# Mutating a minibinder against a 4Fe-4S ferredoxin-type protein

The target is a 4Fe-4S ferredoxin-type domain-containing protein from Alteromonadales.

Target sequence: MTEQKVFVFRQENCVGCEACTVACQAGRQANEFVTVRDISQGEKTNHLGKQVAVFLSQSCHHCEEPICVEKCPVGAMVKRDDGIVHIDETLCVGCGACRMVCPYDAPKLDAKRGILSKCDMCKDRLDVGDKPFCVTGCPVQVLDVMDQSEALNLPGASLNGDGYEDLGTGPTTVFIKLRV

Starting binder sequence: QRRRHRHRRSPRYRRVLRIVAELFFGNPLGEYGGDEEHVEGVIIRMIEKQSEDKVEEWQEKTVEKLEEEGLSEEEAEEEVEDVFEELRERRRRQ

Predicted complex (target, then binder):
Amino acid sequence: MTEQKVFVFRQENCVGCEACTVACQAGRQANEFVTVRDISQGEKTNHLGKQVAVFLSQSCHHCEEPICVEKCPVGAMVKRDDGIVHIDETLCVGCGACRMVCPYDAPKLDAKRGILSKCDMCKDRLDVGDKPFCVTGCPVQVLDVMDQSEALNLPGASLNGDGYEDLGTGPTTVFIKLRV
Amino acid sequence: QRRRHRHRRSPRYRRVLRIVAELFFGNPLGEYGGDEEHVEGVIIRMIEKQSEDKVEEWQEKTVEKLEEEGLSEEEAEEEVEDVFEELRERRRRQ
Repeated sequence: MTEQKVFVFRQENCVGCEACTVACQAGRQANEFVTVRDISQGEKTNHLGKQVAVFLSQSCHHCEEPICVEKCPVGAMVKRDDGIVHIDETLCVGCGACRMVCPYDAPKLDAKRGILSKCDMCKDRLDVGDKPFCVTGCPVQVLDVMDQSEALNLPGASLNGDGYEDLGTGPTTVFIKLRV
Repeated sequence: QRRRHRHRRSPRYRRVLRIVAELFFGNPLGEYGGDEEHVEGVIIRMIEKQSEDKVEEWQEKTVEKLEEEGLSEEEAEEEVEDVFEELRERRRRQ
């Protein structure tokens, strides 16, 4: 039994540059017009009463109870023993059921290939000791992947983030609420 | 070019595609980027990539849904078989 892999996101330090989006897209498939990691922007009021920008870099959250796995009609959506959720492209028929049920809209239709595309935590890179493209591509180093217990022991670790909710599937992303 | 003037896209044929999309995709035709060509592609990939048992499961559930909508068992079975056999034949020519 291996431990659940999780993204760590130091949200307080994110500057919204979208380098993670570009690195993910470039590293996964040069001609893909579908992005699986995206930045959204919101605002929050800081302790001085001032409105400040807040950014959320978001991909699949590799949920504890992934409804996308449950609802795949052909068994192509798989949760590994280390908790990474990915699509077996040899089985995927491109129906879109996983996207319809994902509360985070994480799977995207790749109409050119006739399949769904989704963040797989760059499992093939992790399996050989490399980091995901979004991690290595972040110029302010706010993204990482690690075992869940290690992530939850980081100072400022939280399962809550600005603009982010647990929508009933047990999303595993760990946010760091401590500015460095 | 659209192929809507071909006999295989009759109202009966299109009804089967709609039911397949509703049952297995959770996505009615005309939403979420889906159209009849998309559903045909999914069925072809089902035939290509999935076991015969899984394909038969989809056919049987589609028949059951058509019966719920008012077709006799014989009518429902014929309509579903016509669609899946047409798509099996298209797959073989590839």

All structures and binding effects described here are computed, not measured.

## Candidate 1

Mutating the binder with Lys49His, Gln50Thr and Trp58Ser sharply reduces predicted binding relative to the starting design, our initial reference. In that design, Lys49 hydrogen-bonds to the target backbone at Glu89 and Cys92, Gln50 touches target Val74 and bonds to the Leu91 backbone, and Trp58 rests on target Pro73. The mutant has no reliable placement. Its shorter side chains may fail to reach these partners, though their effects cannot be separated.

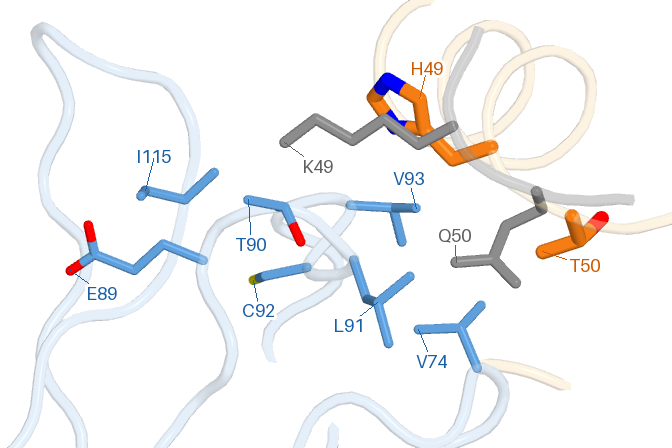
Binder mutations Lys49His and Gln50Thr, with old side chains in gray, new ones in orange and target residues, including Val74, Glu89 and Cys92, in blue. These views use one predicted model apiece and draw its polar contacts as dashes; the discussion ignores those that don't recur across predictions.

## Candidate 2

With Phe24Met alone, the binder underperforms badly in silico. Phe24, in its first helix, lies against target Pro73, whereas the methionine version yields no trustworthy complex. Aromatic rings stack well on proline, and a flexible chain is probably a poor substitute for that flat face.

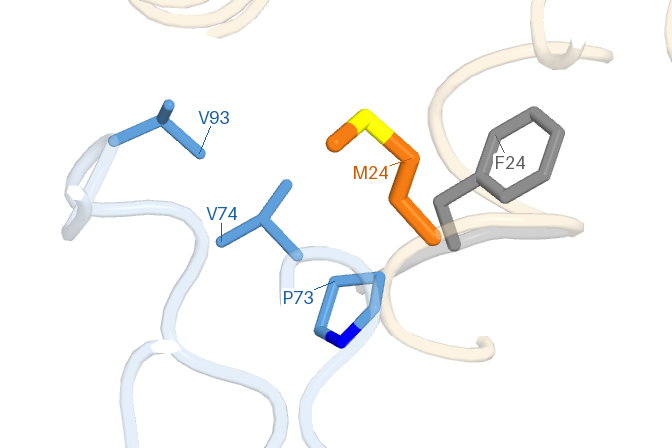
Binder mutation Phe24Met beside target Pro73, Val74 and Val93.

## Candidate 3

Tyr32Val with Met46Ala is expected to give a much weaker binder. In the reference, loop residue Tyr32 meets target Met100, and Met46 in the second helix covers target Val74 and Val93. How the mutant would sit is unclear. Alanine plausibly leaves the two valines uncovered, but the loop mutation could also contribute.

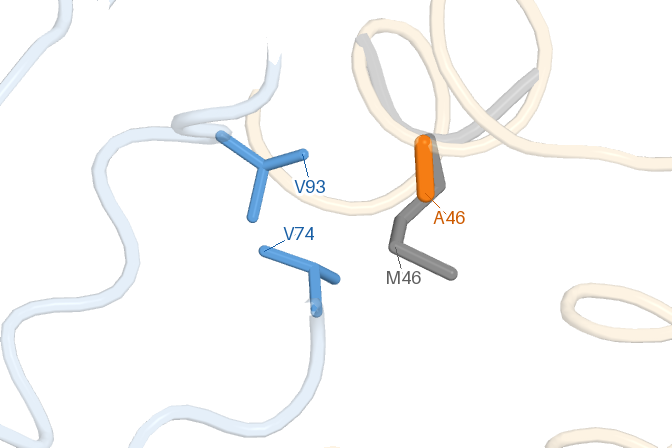
Binder mutation Met46Ala with target Val74 and Val93.

## Candidate 4

Pairing Tyr32Val with Gln50Phe greatly reduces predicted binding, and no dependable binding mode emerges. Phenylalanine has no polar group to reproduce glutamine's hydrogen bond to the target's Leu91 backbone, while valine has less reach toward target Met100. Since candidate 3 shares Tyr32Val, the loss cannot be pinned on the phenylalanine.

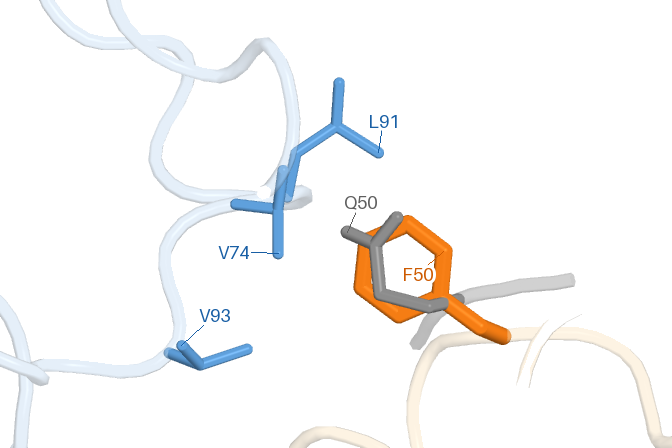
Binder mutation Gln50Phe near target Val74, Leu91 and Val93.

## Candidate 5

Tyr32Gln and Val42Ser leave predicted binding essentially unchanged, and the reference stays. Binder Gln32 makes no lasting contact where tyrosine touched target Met100. In the second helix, Val42 sat against target Val93 and Cys95; serine keeps the Cys95 contact and hydrogen-bonds to the Val93 backbone. That bond may offset the lost packing, or both mutations may simply be tolerated.

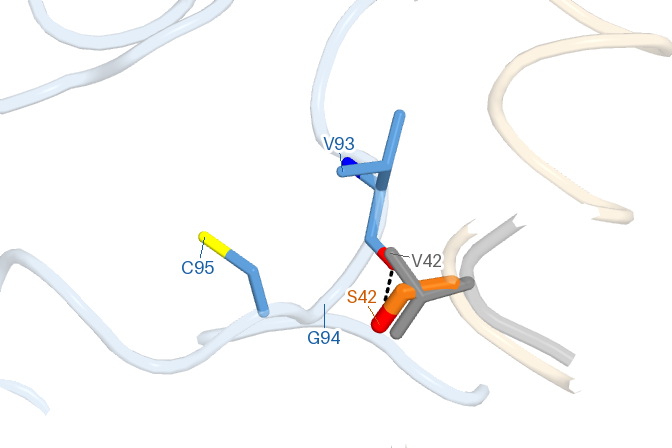
Binder mutation Val42Ser alongside target Val93, Gly94 and Cys95.

## Candidate 6

The Trp58Met candidate underperforms the reference in silico. From the binder's third helix, tryptophan reaches target Pro73, but methionine finds no stable partner. As at binder position 24, a broad ring seems to suit this proline better than a thin hydrophobic chain.

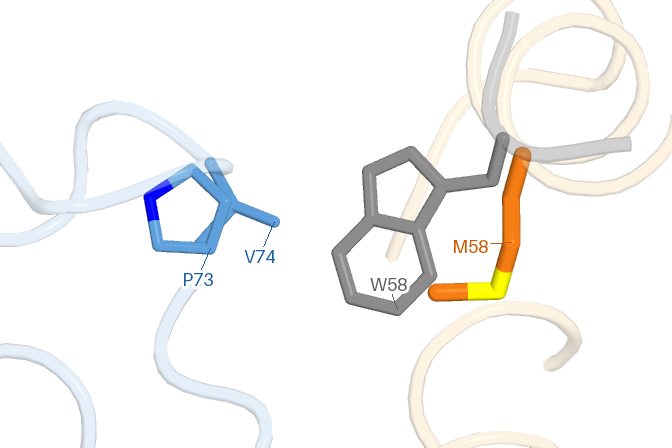
Binder mutation Trp58Met beside target Pro73 and Val74.

## Candidate 7

When Phe25Asn and Arg45Thr are combined, predicted binding falls steeply. Binder Phe25 normally covers target Cys95, while Arg45, on the second helix, lies along target Val93 and Gly114 and hydrogen-bonds to both backbones. The mutant cannot be placed with confidence. Asparagine offers less nonpolar surface and threonine is probably too short to bridge the two target loops, so either could be responsible.

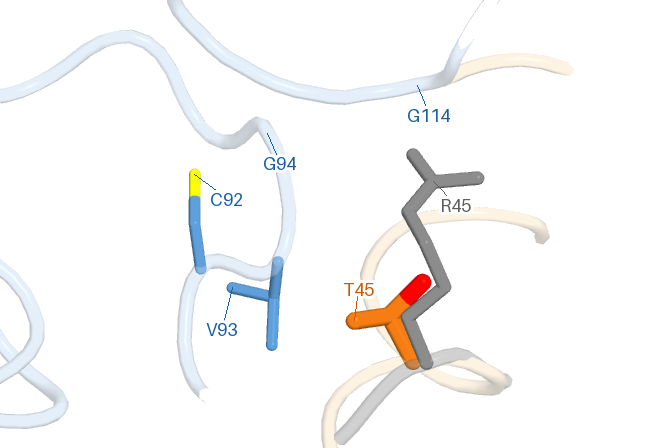
Binder mutation Arg45Thr, overlaid on the reference pose, with target Cys92, Val93, Gly94 and Gly114.

## Candidate 8

Gln50His improves predicted binding, and this candidate becomes the reference. In this binder loop, histidine preserves glutamine's contact with target Val74 and its hydrogen bond to the Leu91 backbone, and it also packs against Leu91. The likely advantage is that imidazole combines a hydrogen-bonding nitrogen with a compact, flat face for the nearby aliphatic side chains.

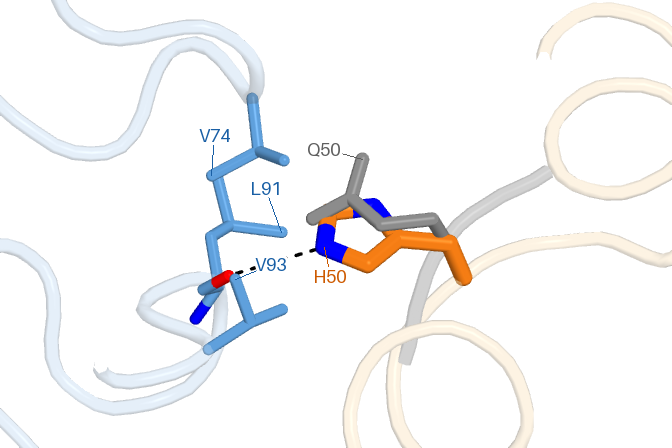
Binder mutation Gln50His with target Val74, Leu91 and Val93.

## Candidate 9

Adding Val42Ile, Arg45Leu and His50Tyr to the new reference gives what is expected to be a far weaker binder. No convincing complex is available to show why. Isoleucine may crowd target Val93 and Cys95, leucine cannot make arginine's bonds to the target backbone, and tyrosine may carry its polar group too far out to bond to target Leu91.

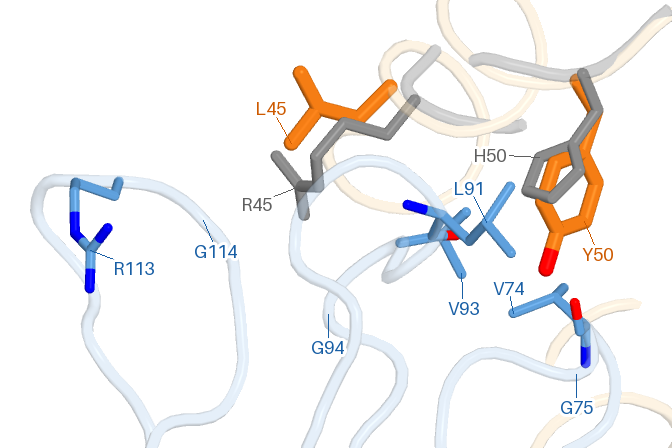
Binder mutations His50Tyr and Arg45Leu, overlaid on the reference pose, near target Val74, Leu91, Val93 and Gly114.

## Candidate 10

With Phe25His and Tyr32Ile, predicted binding is reduced. Binder His25 retains the contact with target Cys95, bonds to its backbone and reaches Ala97, but Ile32 only grazes target Met100. Elsewhere, binder Phe24 picks up target Cys95, while Met46 loses target Val93 and Trp58 loses a contact with target Val74. The lost hydrophobic packing may outweigh the additions.

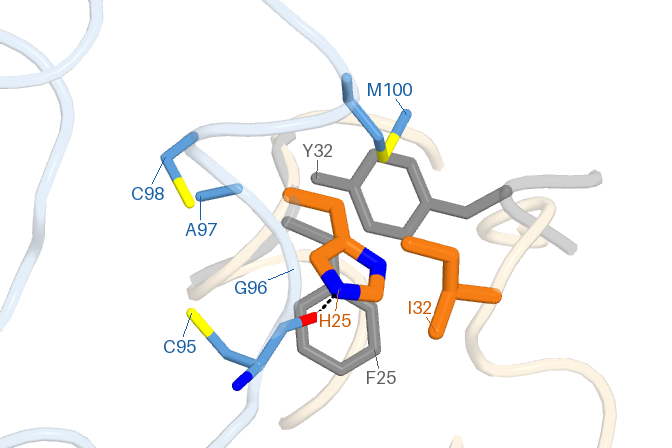
Binder mutations Phe25His and Tyr32Ile near target Cys95, Ala97 and Met100.

## Candidate 11

Lys49Asn on its own underperforms by a wide margin in silico. In the reference, this second-helix lysine lies against target Thr90 and bonds to the backbones of Glu89 and Cys92. The mutant's position on the target is unresolved. Lysine's length and charged tip suit backbone carbonyls, and a short, neutral amide probably cannot span the same sites.

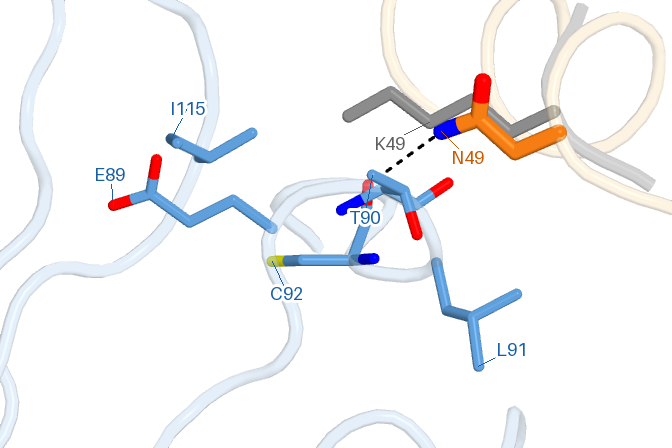
Binder mutation Lys49Asn beside target Glu89, Thr90, Leu91 and Cys92.

## Candidate 12

Together, Phe24Leu, Asn27Asp and Arg45Lys strongly reduce predicted binding, leaving no credible docked arrangement. Leucine removes the ring from target Pro73, and aspartate puts a charge where asparagine skimmed target Met100. Lysine stays positive but lacks arginine's branched set of donors for the target's Val93 and Gly114 backbones. Any of these seemingly conservative mutations could matter.

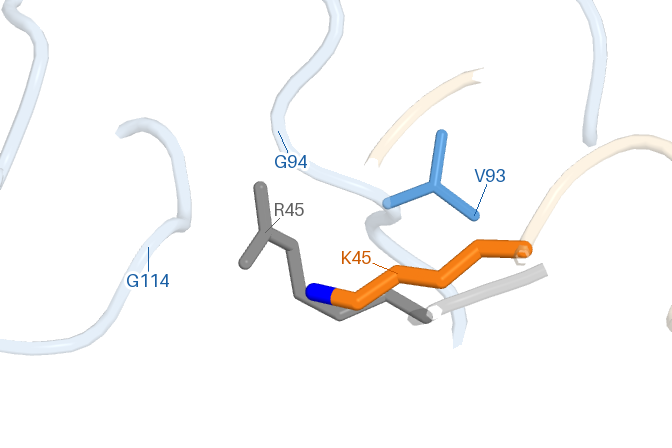
Binder mutation Arg45Lys with target Val93, Gly94 and Gly114.

## Candidate 13

The single mutant Arg45Val is expected to be a much weaker binder. It has no well-defined pose, but valine's side chain cannot hydrogen-bond to target Val93 or Gly114 and is unlikely to reach across both. This isolates position 45 and suggests that losing arginine also contributes in candidates 7, 9 and 12.

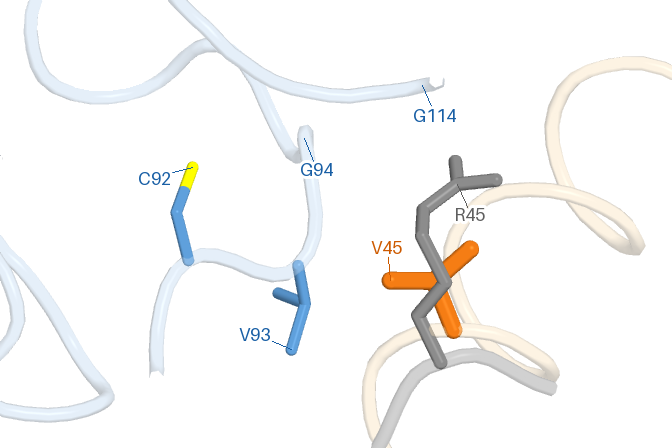
Binder mutation Arg45Val, overlaid on the reference pose, with target Cys92, Val93, Gly94 and Gly114.

## Candidate 14

Combining Asn27Ile with Lys49Asn leaves predicted binding far below that of the reference. Binder Ile27 settles against target Met100, which asparagine only brushed. Asn49 still touches target Thr90 and bonds to the Cys92 backbone, but the bond to Glu89 is gone. Taken with candidate 11, this points to the missing lysine as the likely cause.

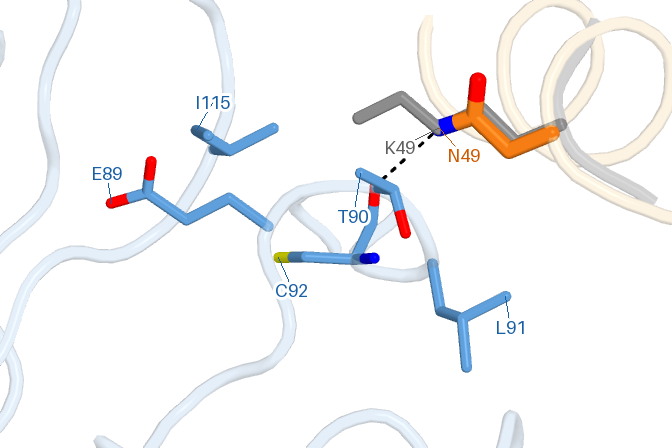
Binder mutation Lys49Asn near target Glu89, Thr90, Cys92 and Ile115.

## Candidate 15

Val42Gln underperforms heavily in silico. Valine fits against target Val93 and Cys95, whereas the glutamine version finds no reliable fit. Polarity alone is an unlikely explanation, because serine is accommodated here in candidate 5. More probably, glutamine is too large for the space.

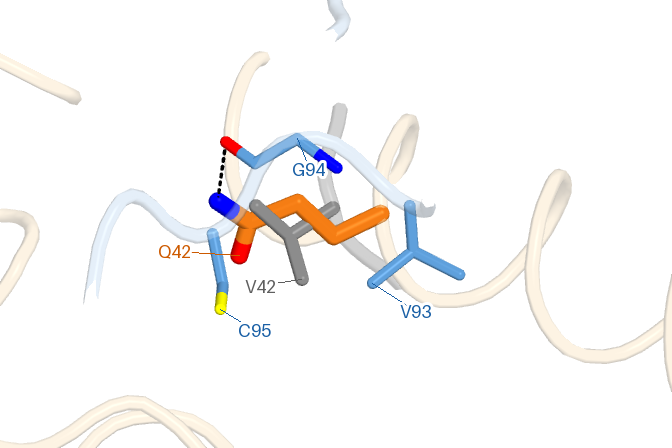
Binder mutation Val42Gln beside target Val93, Gly94 and Cys95.

## Candidate 16

Carrying Phe25Met, Gly34Tyr and His38Tyr, this candidate outperforms the reference in silico and replaces it. Binder Met25 maintains the contact with target Cys95. Loop residue Gly34 had no persistent partner, while Tyr34 lightly brushes target Cys95, Gly96, Arg99, Met100 and Leu109.

In the second helix, His38 only skimmed target Gly94 and Cys95; Tyr38 bonds to the Gly94 backbone and packs against Gly94 and Leu109. Glycine leaves the backbone accessible to a ring, so this tyrosine is a plausible source of the gain, although no candidate tests it alone.

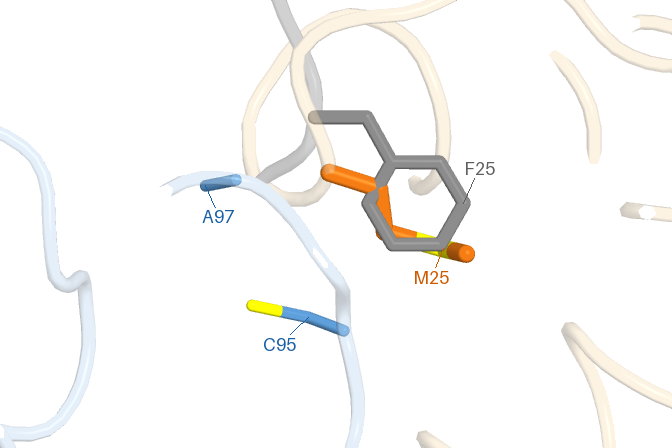
Binder mutation Phe25Met with target Cys95 and Ala97.

## Candidate 17

With Met25Phe and Asn27Ala, predicted binding is improved, and both mutations are kept. The restored Phe25 covers target Cys95 as methionine did, and Ala27 nestles against target Met100, which asparagine hardly reached. Nearby, the binder's Tyr32 backbone and Tyr34 gain hydrogen bonds to target Arg99, and Tyr34 now packs against target Cys95. A small alanine may let the loop settle closer, but the returning phenylalanine could contribute too.

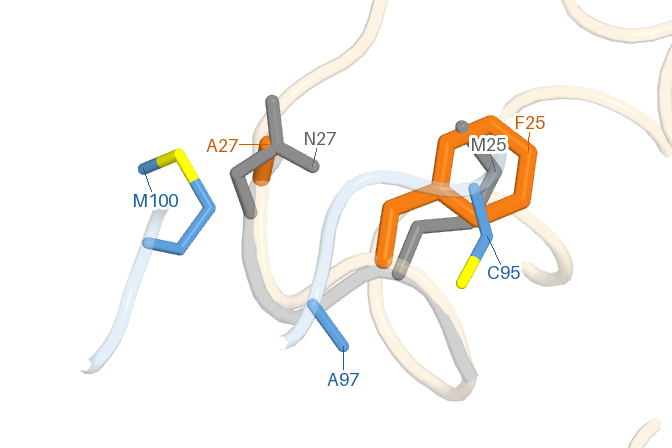
Binder mutations Met25Phe and Asn27Ala near target Cys95, Ala97 and Met100.

## The final design and what the target wants

Candidate 17 is the best overall and is expected to be a much stronger binder than the starting design. It carries Asn27Ala, Gly34Tyr, His38Tyr and Gln50His.

Final binder sequence: QRRRHRHRRSPRYRRVLRIVAELFFGAPLGEYGYDEEYVEGVIIRMIEKHSEDKVEEWQEKTVEKLEEEGLSEEEAEEEVEDVFEELRERRRRQ

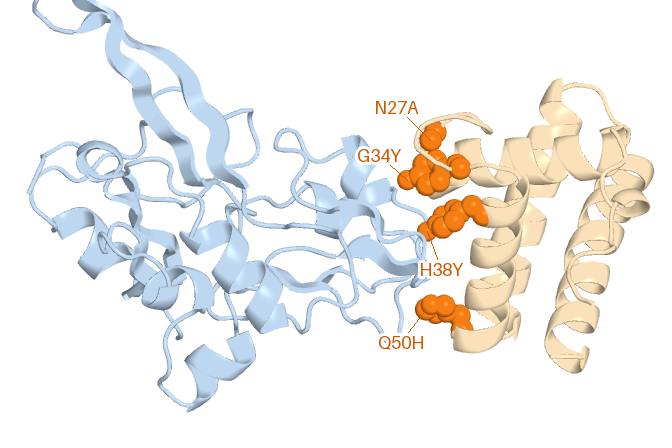
The final complex, with the target in pale blue, the binder in pale orange and side chains that differ from the start as orange spheres.

The predictions favor a binder that hydrogen-bonds to the exposed backbone of the target's loops while covering the hydrophobic residues alongside. Long, positive donors are preferred at binder positions 45 and 49: arginine for target Val93 and Gly114, and lysine for target Glu89 and Cys92. At position 50, histidine both bonds to and packs against target Leu91.

Around these, the modelled interface favors a small residue at binder position 42 and aromatic rings at 24 and 58. Both rings meet target Pro73 at the start, although Phe24 is not among the final contacts. Support for the other positions comes only from combined mutations: Phe25 on target Cys95, Met46 on target Val74 and Val93, Ala27 and Tyr32 on target Met100, Tyr34 on target Cys95 and Arg99, and Tyr38 on target Gly94, Leu109 and Ala111.

The predictions argue against shortening binder Arg45 or Lys49, putting a long side chain at position 42, or exchanging the rings at 24 and 58 for methionine.